Scientist: The target is a putative heme NO binding protein from Alcanivoracaceae, possibly one domain of it.

Target sequence: MHGVILAHLRHFVTDRYGQSVWDDVNHRAGLTDCLHVPIQLYPDSHLEDLVAALQSVTGLHRDDLLEEFGAWVIPPLINMYRAMIPREWDAVAFLLNVEERIHQRVIRLKNPEATPPRIDVRELEPRVLQVEYRSHRDLSLLALGCVHGVAAFYGEKVEILESEQVDGGVRRFVVRLEPAA

Starting minibinder: SSSSSWFSRALFSFFFGFAYALLEIRIERLRERRARGEGDDEDDEELERLEAMLAELEEEFEEFLSQ

Predicted complex (target, then binder):
């Protein structure tokens, strides 16, 4: 687990729920003596324990927390790379082009046994996207949160037209993206 | 547990996937400008820097997914 992810989770909890909630979450996770340095790797259990503790403190479902985190983390992440983003893009163009590049890199992985999670995005008609998330666990709400985050970066809103579980551990959303104004 | 592992991989791929995609897009656009004869010395300096960053990110991505 990359420490930068754990640091962003800390900032999310502090920003949304306050420092005292973070201190309680960190204590319940057994991590009060652990400093998460962004450039270091940590056990995957650190994230799982923090999320479980956050659920216990807030009473929120794991999926709701994941969706909120995805939506929160994306705009500042995109803004860090703003100079690299084509100025003519909107949220639809961003999602299609970024997914295409990630997909092409995953195909070129040297390790044939690697099985990264898959997010597939395709345009069904203008401004209507199908988003499919493939994994053993349903992190599809994190993926949906990220779609909301991209839309928010561009001043757009997301309308969920369809949401269904598909065979083989696939979650499918059909969304429409429209200017919020 | 295996649940923790795939959850961690999903979040890692997400953060690094955006960085990878945006770097690659910027590099491609700079190369296209140069191919059209529109590039300058600043473009060449940025291209060298971004290509080095992309190579490091690709190595990290490959190593992580190969665990």
């Amino acid at each position: 687990m990359h420490g930068v992810i754990l640091a962003h989770l800390r900032h999310f909890v502090t920003d949304r729920y306050g420092q005292s909630v973070w201190d309680d979450v960190n204590h319940r996770a057994g991590l009060t003596d652990c400093l998460h340095v962004p450039i270091q790797l940590y056990p995957d259990s650190h994230l799982e324990d923090l999320v479980a503790a956050l659920q216990s403190v807030t009473g929120l479902h794991r999926d709701d927390l994941l969706e909120e985190f995805g939506a929160w983390v994306i705009p500042p992440l995109i803004n860090m790379y703003r100079a690299m983003i084509p100025r003519e893009w909107d949220a639809v163009a961003f999602l299609l082009n970024v997914e295409e590049r990630i997909h092409q890199r995953v195909i070129r992985l040297k390790n044939p046994e690697a099985t990264p999670p898959r997010i597939d995005v395709r345009e069904l008609e203008p401004r209507v996207l199908q988003v499919e998330y493939r994994s053993h666990r349903d992190l599809s709400l994190l993926a949906l949160g990220c779609v909301h985050g991209v839309a928010a970066f561009y001043g757009e809103k997301v309308e969920i037209l369809e949401s269904e579980q598909v065979d083989g551990g696939v979650r499918r959303f059909v969304v429409r993206l429209e200017p919020a104004a | 547990s295996s649940s923790s592992s795939w959850f961690s991989r999903a979040l890692f791929s997400f953060f690094f996937g955006f960085a990878y995609a945006l770097l690659e897009i910027r590099i491609e656009r700079l190369r296209e400008r140069r191919a059209r004869g529109e590039g300058d010395d600043e473009d060449d300096e940025e291209l060298e820097r971004l290509e080095a960053m992309l190579a490091e990110l690709e190595e990290e991505f490959e190593e992580f997914l190969s665990q």

Colleague: Every structure and binding outcome here is predicted by computation rather than measured.

Scientist: What does F12Y do to the binder?

Colleague: It scores level with the starting design, which remains the running best. Phe12, in the binder's first helix, rests against the target's His2. Tyrosine keeps that contact and reaches target Ile5, but binder Phe16 loses His2, so the changes may cancel.

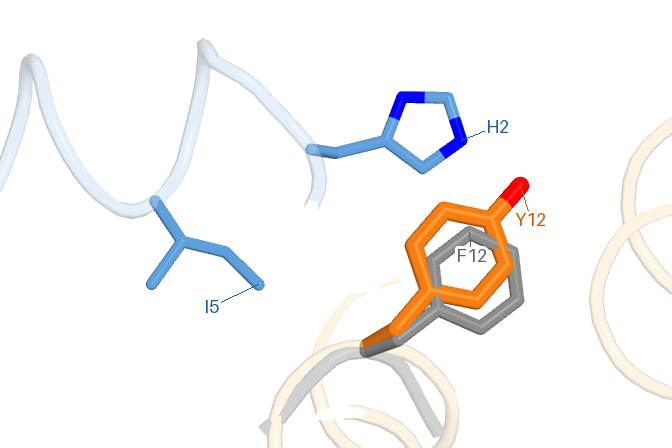
F12Y beside target His2 and Ile5, with the old side chain gray, the new one orange and target residues blue. Only one of the repeated predictions is pictured each time, with dashes for its possible hydrogen bonds; the text follows the consensus of the predictions, so the two can differ.

Scientist: How about I25W, E58D and E62L together?

Colleague: That candidate scores far below the running best. Originally, Ile25 nestles against target Pro86, Trp89 and Arg101. In the second helix, Glu58 has a backbone hydrogen bond with target Arg105, and Glu62 forms a salt bridge to that arginine. The variant cannot be placed reliably, and the blame can't be divided among its mutations.

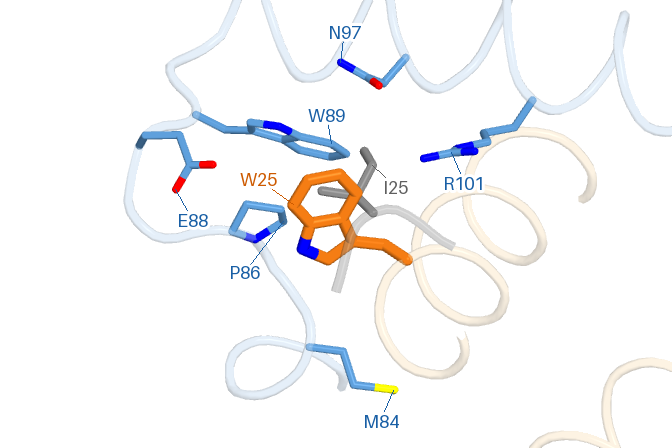
I25W with target Pro86, Trp89 and Arg101.

Scientist: And E24P?

Colleague: It is predicted to weaken binding sharply, and no trustworthy complex emerges. Glu24 pairs with the target's Arg101. Proline removes that charge and lacks the backbone NH that a helix needs for hydrogen bonding, so either effect could be responsible.

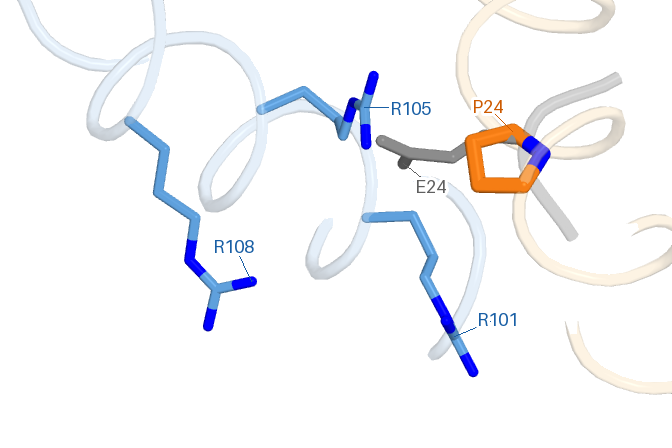
E24P with target Arg101, Arg105 and Arg108.

Scientist: What happens with I25P?

Colleague: This scores far below the running best too, with its placement uncertain. Proline probably distorts the first helix while giving up isoleucine's fit against target Pro86, Trp89 and Arg101.

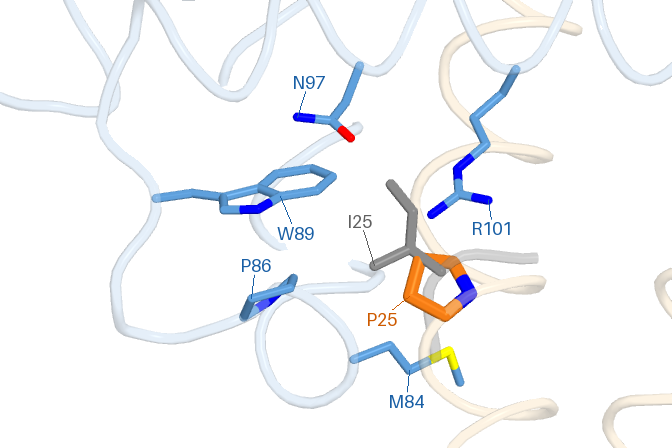
I25P with target Pro86, Trp89 and Arg101.

Scientist: What about E62F?

Colleague: Predicted binding weakens greatly. Besides pairing with target Arg105, Glu62 lies against Leu109 and Lys110 and hydrogen-bonds to the backbone of Lys110 and Asn111 in that target loop. A phenyl ring can't replace those polar interactions, which may be why the binder finds no dependable position.

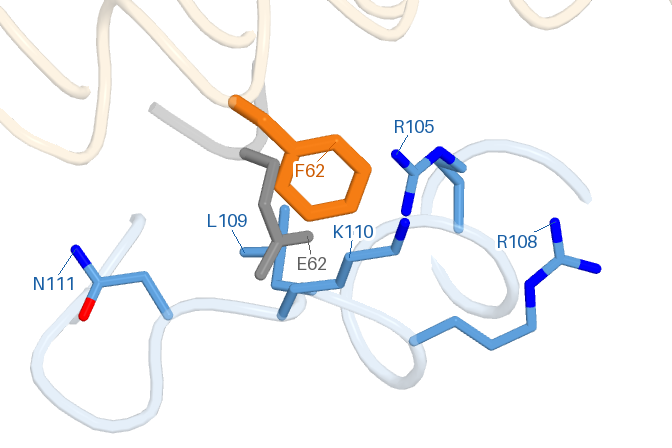
E62F with target Arg105, Leu109, Lys110 and Asn111.

Scientist: How does F15Y fare?

Colleague: It scores about even, so it isn't kept. Phe15, in the first helix, sits against target Ile5, Val73 and Leu77. Tyrosine preserves those contacts and adds a hydrogen bond to target His8, while binder Glu62 and Ser66 lose interactions with target Asn111. The hydroxyl seems to fit without bringing a net gain.

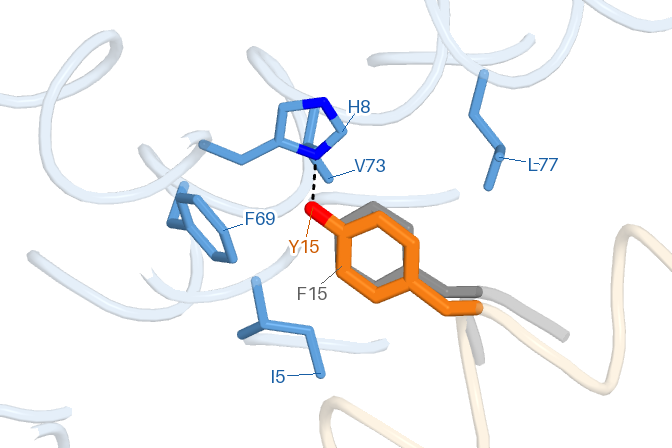
F15Y with target Ile5, His8, Val73 and Leu77.

Scientist: Does A19L change anything?

Colleague: Predicted binding is essentially unchanged, and the starting design stays the running best. Alanine and leucine both touch target Tyr81. There appears to be room for the larger side chain, but it finds no new partner.

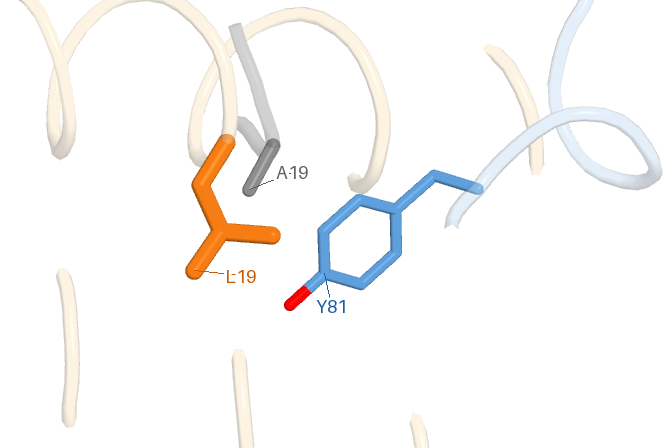
A19L beside target Tyr81.

Scientist: What does E62K give?

Colleague: A candidate that scores far below the running best, with no credible bound arrangement. Lysine puts a positive charge where glutamate meets target Arg105 and Lys110, plausibly turning attraction into repulsion.

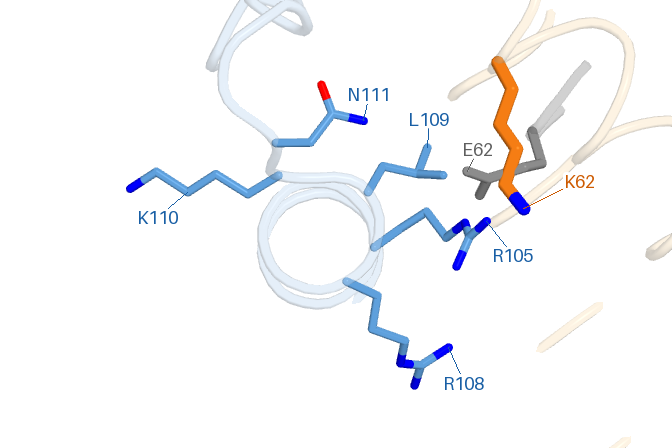
E62K with target Arg105, Arg108 and Lys110.

Scientist: And L22A?

Colleague: It is predicted to weaken binding severely. Leu22, in the first helix, fills a hydrophobic patch formed by target Tyr81, Ile85 and Phe94. Alanine is probably too short to do that, though the variant's placement is too uncertain to show it.

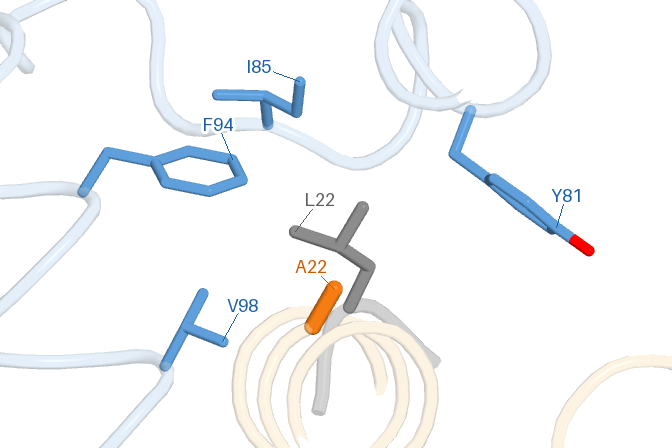
L22A, laid onto the earlier design's pose, with target Tyr81, Ile85 and Phe94.

Scientist: Where does F14V land?

Colleague: It scores above the starting design and becomes the running best. Phe14, in the first helix, touches target Ile74 and Cys146, whereas valine touches only Cys146. Binder Trp6 and Ser8 also lose contacts, so added contact doesn't explain the gain. Perhaps the ring is too bulky for this spot.

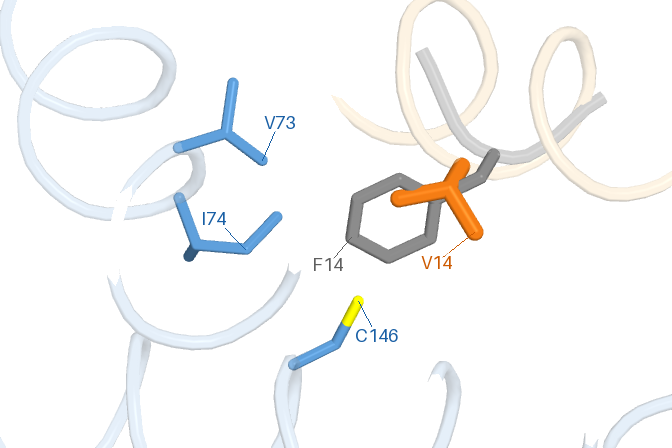
F14V with target Val73, Ile74 and Cys146.

Scientist: With Val14 in place, what does L22G do?

Colleague: It scores below the running best and is dropped. Glycine only grazes target Tyr81 and Met84, giving up leucine's hold on Ile85 and Phe94, and binder Val14 slips off target Cys146. As with alanine, lost hydrophobic packing is the likely cause. The contacts don't explain why this drop is milder, and the parent design differs.

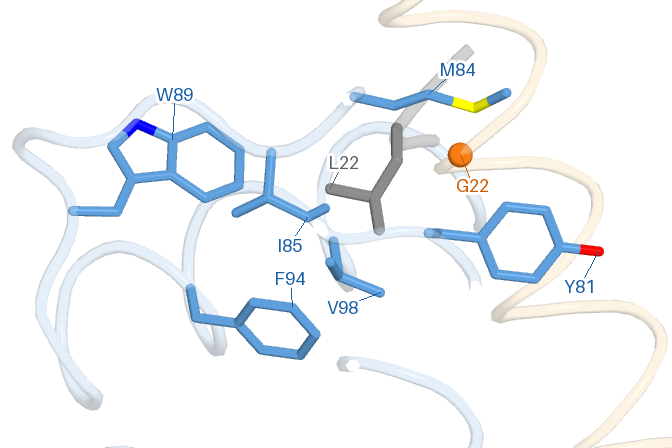
L22G with target Tyr81, Met84, Ile85 and Phe94.

Scientist: How about F18I?

Colleague: That is predicted to strengthen binding greatly, making it the new running best. Phe18, a helical turn beyond Val14, presses against target Ile74, Ile78, Phe94, Val98 and Val150. Isoleucine only brushes Ile74, Leu77, Phe94, Val98 and Ile102. Elsewhere, binder Glu60 gains a hydrogen bond to target His2. My inference is that a smaller hydrophobic side chain relieves crowding and lets the helix settle.

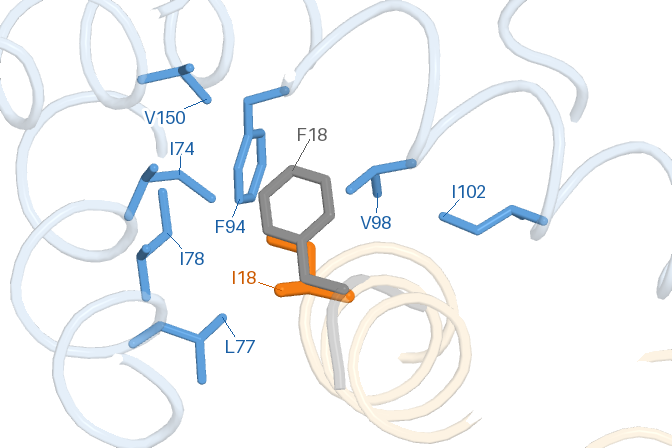
F18I with target Ile74, Ile78, Phe94, Val98 and Val150.

Scientist: What comes of combining W6E, F7L and F15L?

Colleague: The candidate scores on a par with the running best and isn't carried forward. All three sit in the first helix. Trp6 lies along target Thr115, Pro116 and Pro117, while Glu6 keeps Pro117 and hydrogen-bonds to the backbone of target His136 and Arg137. Leu7 retains only target Leu47 from phenylalanine's broad patch. Leu15 keeps target Ile5 and His8 but loses Phe69, Val73 and Leu77. The polar gains may offset the lost packing, but the individual effects are unresolved.

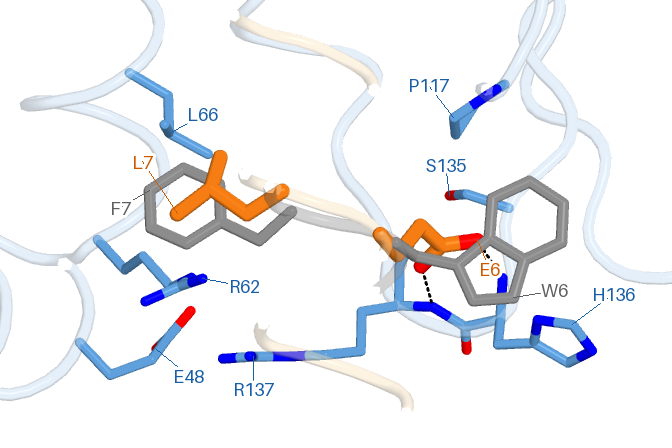
W6E and F7L with target Arg62, Leu66, Pro117, His136 and Arg137.

Scientist: And F7L with R9Q and L65F?

Colleague: This combination scores above the running best and replaces it. Leu7 holds target Leu47, Leu66 and Leu139, shedding phenylalanine's contacts with Glu48, Val51 and Arg62. Arg9's hydrogen bond to the backbone of target Thr115 disappears, and Gln9 merely skims that loop. In the second helix, Leu65 hardly reaches the target, whereas Phe65 settles against Leu109 and Pro116 and has a backbone hydrogen bond with Asn111. That firmer seating could help, but no mutation can be credited alone.

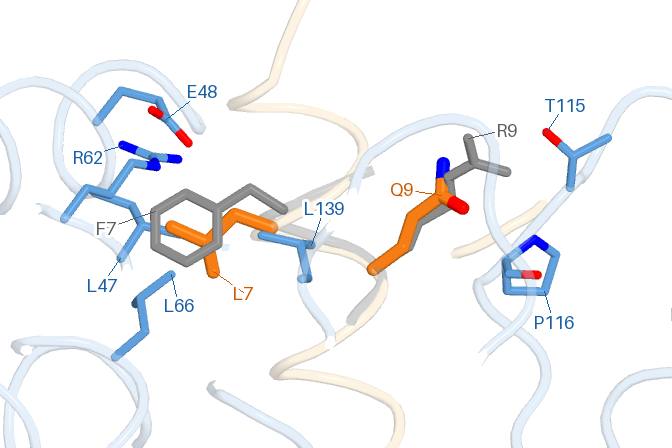
F7L and R9Q with target Leu47, Leu66, Thr115, Pro116 and Leu139.

Scientist: What about E62D?

Colleague: It leaves predicted binding about the same, so Glu62 stays. The shorter aspartate loses target Leu109 but keeps the salt bridge to Arg105 and the hydrogen bond to Lys110's backbone. Set beside phenylalanine and lysine, this suggests that negative charge matters more here than exact length.

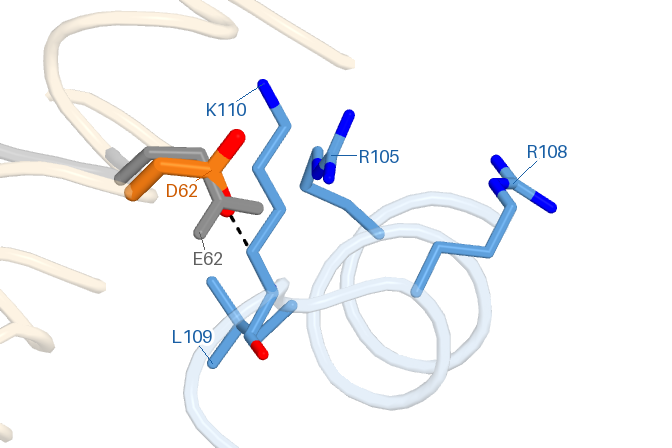
E62D with target Arg105, Leu109 and Lys110.

Scientist: Which design is best overall?

Colleague: The one carrying F7L, R9Q, F14V, F18I and L65F. It scores far above the starting design, and its interface is predicted with confidence.

Final sequence: SSSSSWLSQALFSVFFGIAYALLEIRIERLRERRARGEGDDEDDEELERLEAMLAELEEEFEEFFSQ

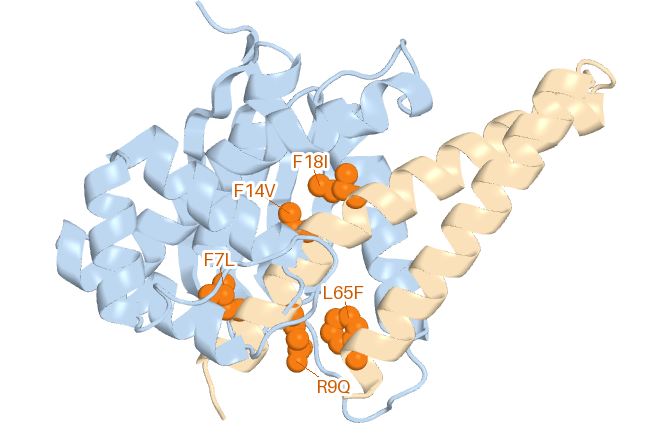
The whole final complex, with the target pale blue, the binder pale orange and side chains that differ from the start as orange spheres.

Scientist: So what does this target want from a binder?

Colleague: The predictions favor an unbroken first helix with a hydrophobic face of carefully sized side chains. Binder Leu7, Leu11 and Phe15 cover the region around target Ile5, Leu47 and Phe69. Positions 14 and 18 do better with valine and isoleucine than with phenylalanine, despite touching less. Position 22 favors leucine's reach toward target Tyr81, Ile85 and Phe94. Tyrosine at 12 or 15 and leucine at 19 are tolerated without benefit.

Around that core, the favored design sets acids against the target's arginines: Glu24 and Glu28 against Arg101, and Glu62 against Arg105, where aspartate also serves. Ile25 rests against target Trp89, and Phe65 against the target's Leu109 and Pro116, though phenylalanine's advantage there is seen only in combination. The predictions argue against proline at 24 or 25, alanine or glycine at 22, and a hydrophobic or positive side chain at 62.